Engineer: The target is a four helix bundle protein from the Patescibacteria group: MTPEKWQSYPREKQILNIASEFSRTKFWLLKGEERQALNCLDRIFELLDLTINDPNWRKKGLREMLRLREVLSQFYIENKKDLNQFLKIFKILLLFNKFTSSVEI

The starting binder is a nanobody: QVQLQESGGGLVQAGGSLRLSCAASGYTFSIIKTGWYRQAPGKEREFVAAIGRRGITNYADSVKGRFTISRDNAKNTVYLQMNSLKPEDTAVYYCAAASLEDGQFTLYWGQGTQVTVSS

Co-folded model of the target and the binder:
């Protein structure tokens, strides 16, 4: 994914693409497959970094996106991957857009 | 895989009411959220309202108390009841639906329906 292609997406599409990787991470955590879950988390960080570098977010939401990345980084380095903690982070992502904010996960 | 068709747009005087419909067809089982966006000439598209599987609704602050979103599951149709319309509500209204299949979220858009509110 190039920065130019990512920046061509409206914010809703960016959030839903990231949410797809969160959904896959949840699946692997439920299966006890930590290696696969970490691979999905690596993908999420790539998309978050593309989002943070998208000028469209500087106007609104950048500070909150940086906080989300920080919290997810803390989850990434923890020895125990608590699913409930992960789902709270996933909910925070969905709150970035009113369209996605009440999606059940 | 999902098609969305809006209807019910038109010309209405300020203070009037209009009901928009969004009929979904195709693989509608996967739809988890349906809602409305609008875009006025020269402006960015903005969120209006959404309704999820459990009937939980969200509204933009600019339409709260005037617009009501509802769903008829038997018809796979979502409605936007727009009351106390203002000239500022003039826009093309787009239906949007999010689906979830095999861990993948996909966003679908309708073609749009014009709403014009005259003063």
């Amino acid at each position: 994914m190039t920065p130019e292609k990512w920046q061509s997406y409206p914010r809703e599409k960016q959030i839903l693409n990231i949410a797809s990787e969160f959904s896959r991470t949840k699946f692997w955590l439920l299966k006890g497959e930590e290696r696969q879950a970490l691979n999905c988390l690596d993908r999420i960080f790539e998309l978050l970094d593309l989002t943070i570098n998208d000028p469209n977010w500087r106007k609104k939401g950048l500070r909150e996106m940086l906080r989300l990345r920080e919290v997810l980084s803390q989850f990434y380095i923890e020895n125990k991957k608590d699913l409930n903690q992960f789902l709270k982070i996933f909910k925070i992502l969905l709150l970035f857009n009113k369209f996605t904010s009440s999606v059940e996960i | 895989q999902v098609q969305l068709q809006e209807s019910g747009g038109g010309l209405v005087q300020a203070g009037g009411s209009l009901r928009l419909s969004c009929a979904a067809s195709g693989y509608t089982f996967s739809i988890i959220k349906t809602g409305w966006y609008r875009q006025a000439p020269g402006k960015e598209r903005e969120f209006v309202a959404a309704i999820g599987r459990r009937g939980i609704t969200n509204y933009a602050d600019s339409v709260k108390g005037r617009f009501t979103i509802s769903r008829d599951n038997a018809k796979n149709t979502v409605y936007l009841q727009m009351n106390s319309l203002k000239p500022e509500d003039t826009a093309v209204y787009y239906c949007a639906a999010a689906s979830l299949e095999d861990g993948q979220f996909t966003l679908y858009w309708g073609q749009g329906t014009q709403v014009t509110v005259s003063s």

How does it sit?

Analyst: Every structure and outcome here is predicted, not measured. Numbering runs sequentially along each chain, without an antibody scheme. Binder K33, Y37, F47, A50, A96, A98 and L107 surround target F99, while CDR3 lies against the helix bearing target L16, A19 and S20. Binder R45, D61 and R54 form salt bridges with target E12, K98 and E104, respectively.

Engineer: In CDR3, F105 rests on target L16, A19, S20 and V103. How does binding shift, if at all, with F105Q?

Analyst: It shifts sharply downward in the prediction. No reliable pose emerges, perhaps because a polar amide cannot replace a ring on this largely nonpolar patch. The starting design remains the reference.

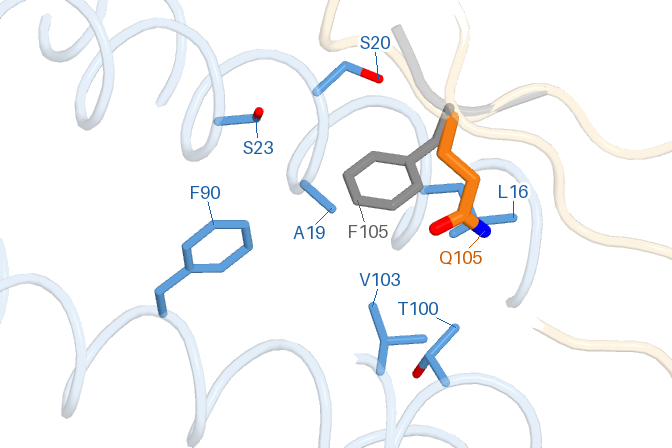
F105Q overlaid on the reference pose near target L16, A19, S20 and V103, with the old side chain gray, the new one orange and target residues blue. Dashes in these pictures mark polar contacts in a single prediction; the text counts only contacts that most of the models share.

Engineer: A98 in CDR3 touches target F99. Does A98L improve binding?

Analyst: No, it's predicted to be roughly neutral, so alanine stays. Leucine also reaches target L16, but binder Y37 loses target E12 and binder N58 loses target S101, which may cancel the gain.

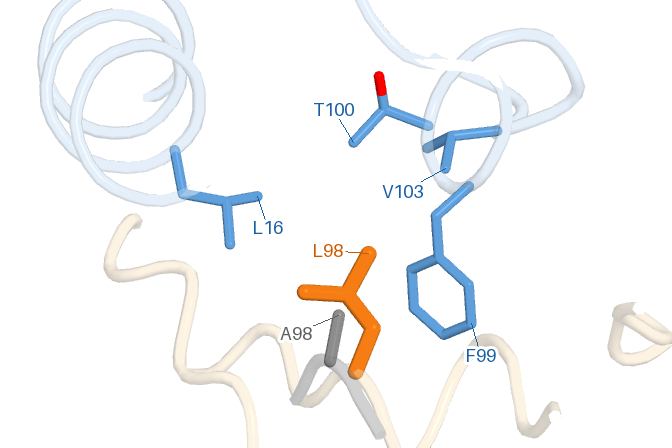
A98L with target L16, F99, T100 and V103.

Engineer: N58 in CDR2 hydrogen-bonds to target S101 and the backbone of target K98. How does N58D alter the interaction?

Analyst: It leaves the computed strength about unaltered, and isn't kept. Aspartate bonds to target S102 instead, apparently a fair exchange.

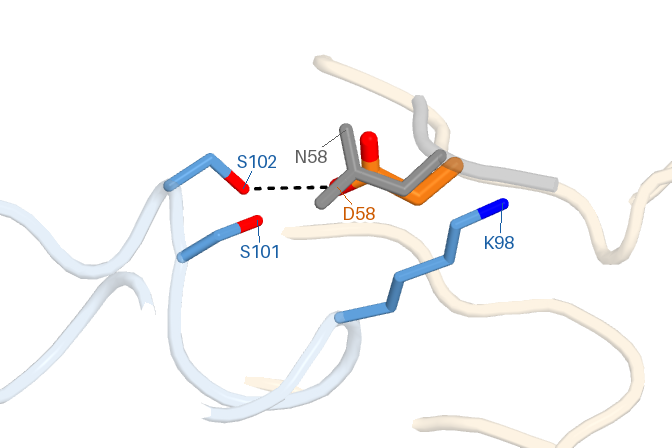
N58D with target K98, S101 and S102.

Engineer: Take I56K in CDR2 with Q104E in CDR3. I56 grazes target S102, and Q104 hydrogen-bonds to target S20 and R24. Tighter, looser or the same?

Analyst: Looser, by prediction, so both are dropped. Lysine still only grazes target S102, while glutamate loses both hydrogen bonds. That loss is a plausible cause, though this candidate doesn't separate the changes.

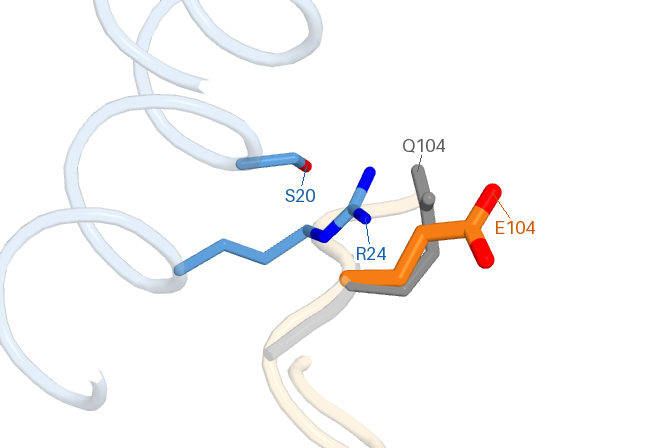
Q104E with target S20 and R24.

Engineer: A50 in CDR2 touches target F99, and binder F105 covers the patch around target L16. After A50M with F105N, does the nanobody bind more or less avidly?

Analyst: Far less avidly, the prediction suggests, with no dependable pose. Removing the ring may be enough, as with F105Q, so methionine's effect is unknown. Neither is kept.

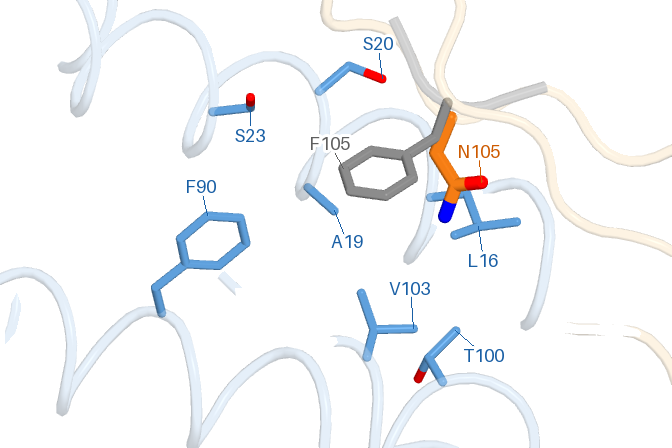
F105N overlaid on the reference pose near target L16, A19, S20 and V103.

Engineer: K33 in CDR1 lies against target F99 and bonds to target S102, while Q104 bonds to target S20 and R24. Does binding shift with K33Q plus Q104P?

Analyst: Predicted binding hardly shifts, and the reference stands. Glutamine keeps lysine's contacts and adds target V103 and a bond to the target F99 backbone. Proline loses both of its position's hydrogen bonds, binder R45 loses its salt bridge, and F105 leaves target V103. Gains may offset losses.

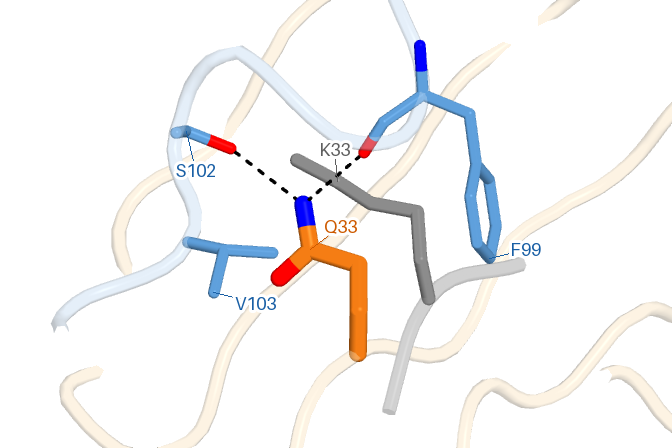
K33Q with target F99, S102 and V103.

Engineer: T34 in CDR1 skims target F99, and R54 in CDR2 pairs with target E104. Does T34D with R54H improve binding?

Analyst: No, it makes predicted binding worse, so neither stays. Histidine gives up the salt bridge, and aspartate adds a charge while scarcely reaching target F99. Either could be responsible.

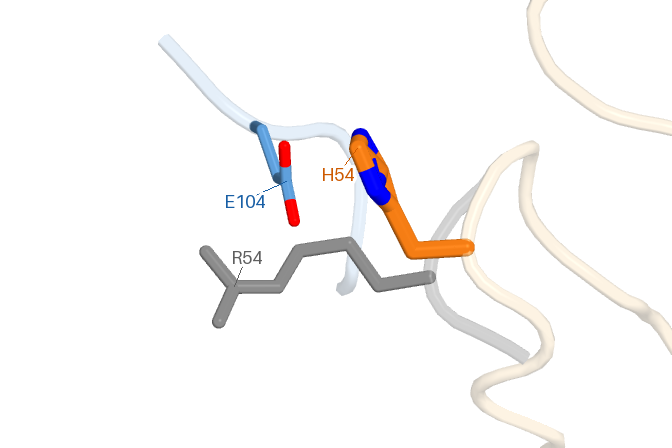
R54H with target E104.

Engineer: L107 in CDR3 nestles against target L16 and F99. What does L107R do to the interaction?

Analyst: The modelled interaction is greatly diminished, and no clear pose remains. A long, charged side chain probably fits poorly against those hydrophobic residues. Leucine stays.

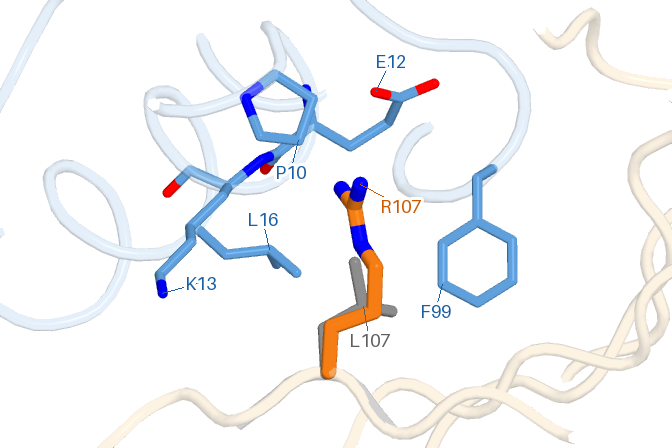
L107R overlaid on the reference pose near target E12, K13, L16 and F99.

Engineer: R54 makes a salt bridge with target E104, and binder Q104 bonds to target S20 and R24. What's the verdict on R54K with Q104I?

Analyst: Much looser, as computed, and both are discarded. There is no trustworthy pose to explain why. Isoleucine's side chain cannot hydrogen-bond and lysine has less reach than arginine, but their shares are unknown.

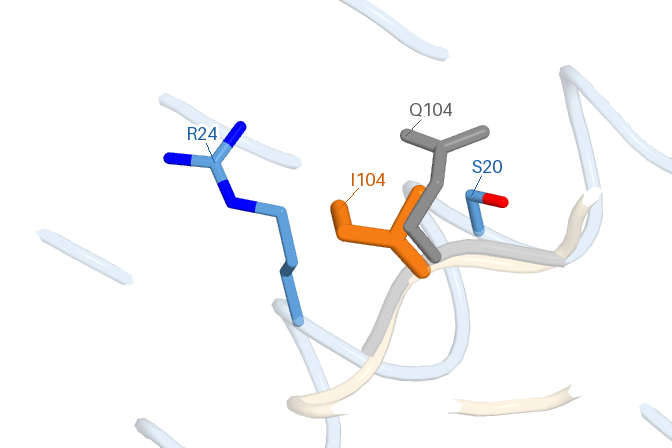
Q104I with target S20 and R24.

Engineer: G103 in CDR3 only brushes target S20, S23 and R24. Is binding more or less avid after G103H?

Analyst: Far more avid, according to the prediction, and this candidate becomes the reference. Histidine hydrogen-bonds to target S23 and lies against target S23, R24 and F27, while binder L107 gains target K13. The polar ring seems to occupy helix surface that glycine leaves uncovered.

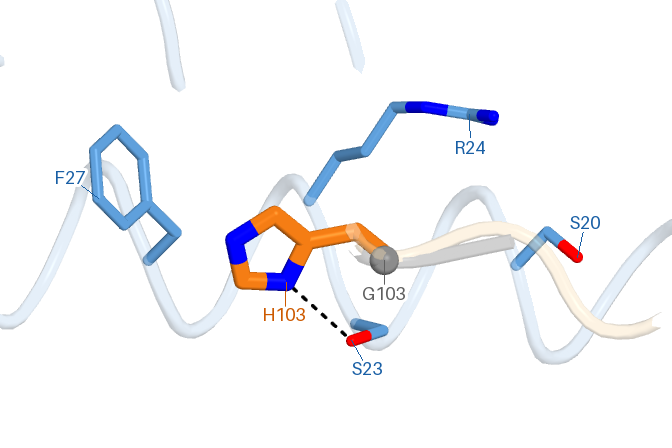
G103H with target S20, S23, R24 and F27.

Engineer: L107 now contacts target E12, K13, L16 and F99. Which way, if any, does L107Q move binding?

Analyst: Downward, in the prediction, so leucine stays. Glutamine holds only target L16, binder Y37 loses target E12, and K33 loses a bond to the target F99 backbone. Together with L107R, this suggests a need for a nonpolar side chain here.

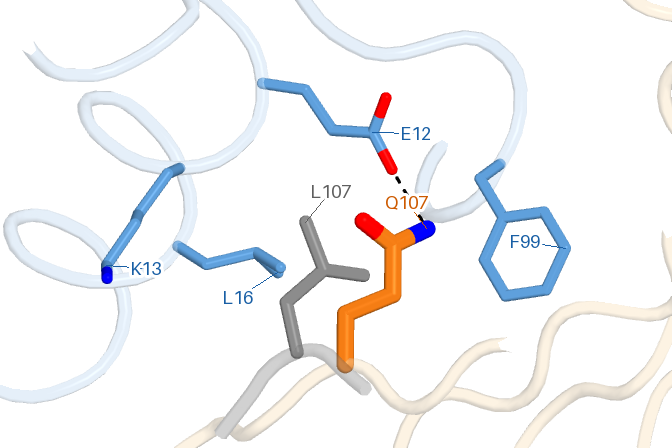
L107Q with target E12, K13, L16 and F99.

Engineer: Q104 bonds to target S20 and R24, and F105 sits on target L16, A19, S20 and V103. Does Q104H with F105Y improve binding?

Analyst: Yes, predicted binding improves, and both join G103H in the reference. Histidine keeps a bond to target R24. Tyrosine preserves the ring's contacts, adds target F90 and bonds to the target E104 backbone, presumably through its hydroxyl. Binder K33 also gains target V103. Neither change can be credited alone.

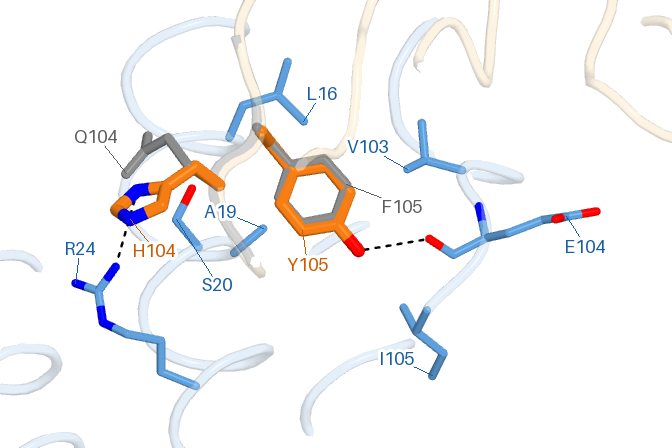
Q104H and F105Y with target L16, A19, S20, R24, V103 and E104.

Engineer: I56 has no consistent target contact in this reference. How does I56K alone alter the interaction?

Analyst: Its expected strength is essentially unaltered, so isoleucine stays. Lysine bonds to target S102, perhaps merely replacing a bond to water. This points toward Q104E as the trouble in the earlier pair, although the reference differs.

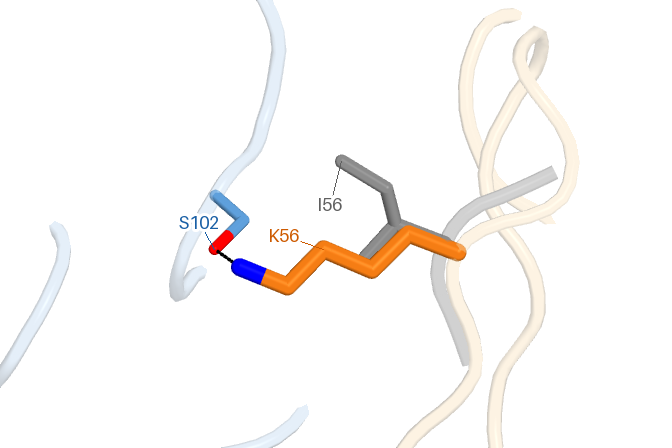
I56K with target S102.

Engineer: A50 lies against target F99. Is A50D tighter, looser or the same?

Analyst: Looser, as modelled, and it isn't kept. Aspartate still touches target F99, but binder K33 and N58 lose their bonds to the target backbone. A carboxylate beside that ring is probably costly to strip of water and may disturb its neighbours.

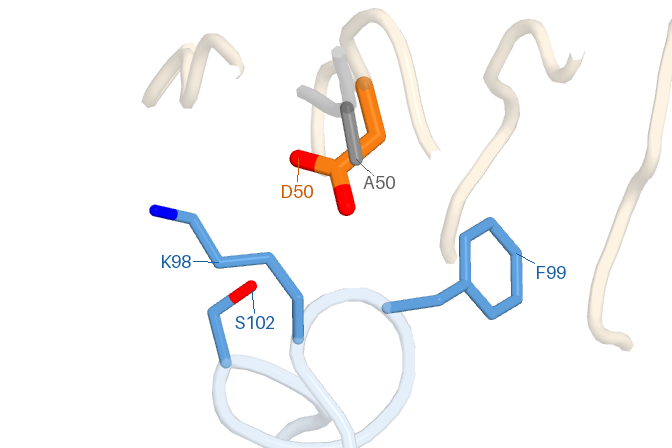
A50D with target K98, F99 and S102.

Engineer: K33 now touches target F99 and V103, and bonds to target S102 and the F99 backbone. After K33Q alone, is binding more or less avid?

Analyst: More avid, by prediction, so Q33 enters the reference. Glutamine makes the same contacts, so they don't explain the gain. Possibly a neutral amide is easier to bury than lysine's charge.

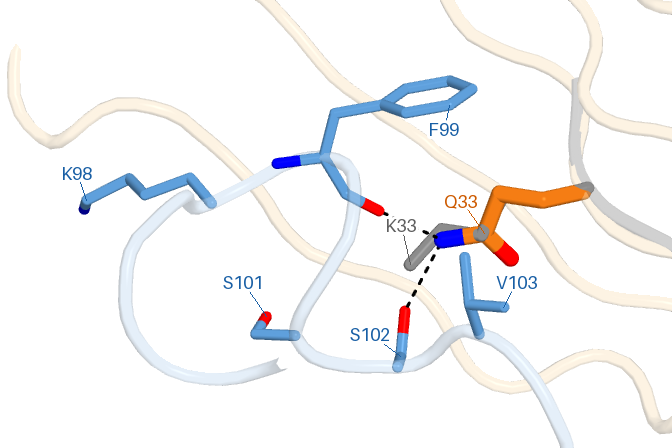
K33Q with target F99, S102 and V103.

Engineer: I32 in CDR1 now just skims target V103 and E104. Y105 covers target L16, A19, S20, F90 and V103, with bonds to target S20 and E104. How does binding shift with I32P plus Y105N?

Analyst: Computed binding shifts downward, so the reference holds. The pose moves, proline has no lasting contact, and asparagine bonds to target K13 instead of covering the patch. Binder H103 loses target S23 and R53 loses a salt bridge to target E104, though Q33 and R54 gain contacts. The missing ring is a likely cause, but proline may contribute.

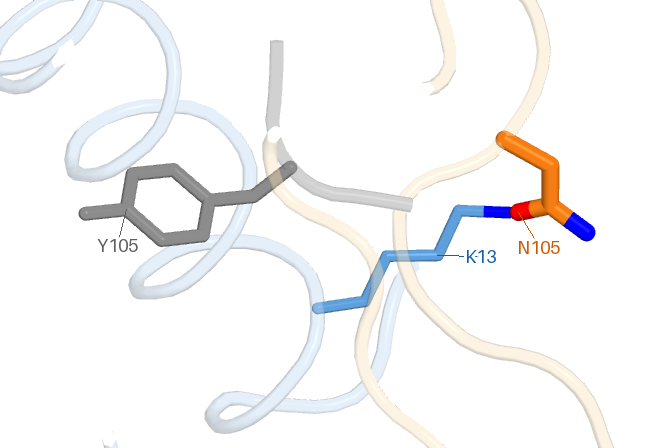
Y105N with target K13, the old binder overlaid on the new pose.

Engineer: Which design is best overall?

Analyst: The one carrying K33Q, G103H, Q104H and F105Y, predicted to bind far better than the start: QVQLQESGGGLVQAGGSLRLSCAASGYTFSIIQTGWYRQAPGKEREFVAAIGRRGITNYADSVKGRFTISRDNAKNTVYLQMNSLKPEDTAVYYCAAASLEDHHYTLYWGQGTQVTVSS

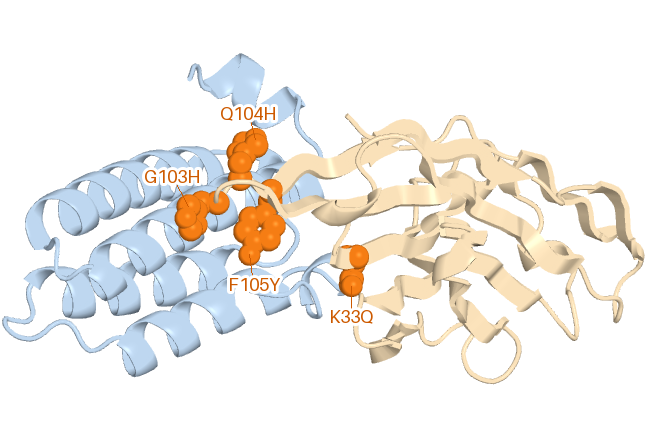
The final complex, with the target pale blue, the binder pale orange and side chains that differ from the start as orange spheres.

Engineer: What does this target want from a binder?

Analyst: The predictions favor a CDR3 that covers the helix face from target E12 to F27. That means histidine at binder 103 against target S23, R24 and F27, an aromatic ring at 105 over target L16 and A19, and leucine at 107 spanning target L16 and F99. Glutamine or histidine at binder 104 supplies hydrogen bonds to target S20 and R24, though the proline candidate suggests their loss can be offset.

Around target F99, they favor glutamine at binder 33 and a small, uncharged residue at 50, alongside framework Y37 and F47. Salt bridges complete the interface, from binder R45 to target E12, D61 to target K98, and R53 and R54 to target E104.

They disfavor amides in place of the ring at binder 105, polar or charged residues at 107, and aspartate at 50. Replacing R54, or putting glutamate or isoleucine at 104, also looks risky, though that evidence comes only from paired changes.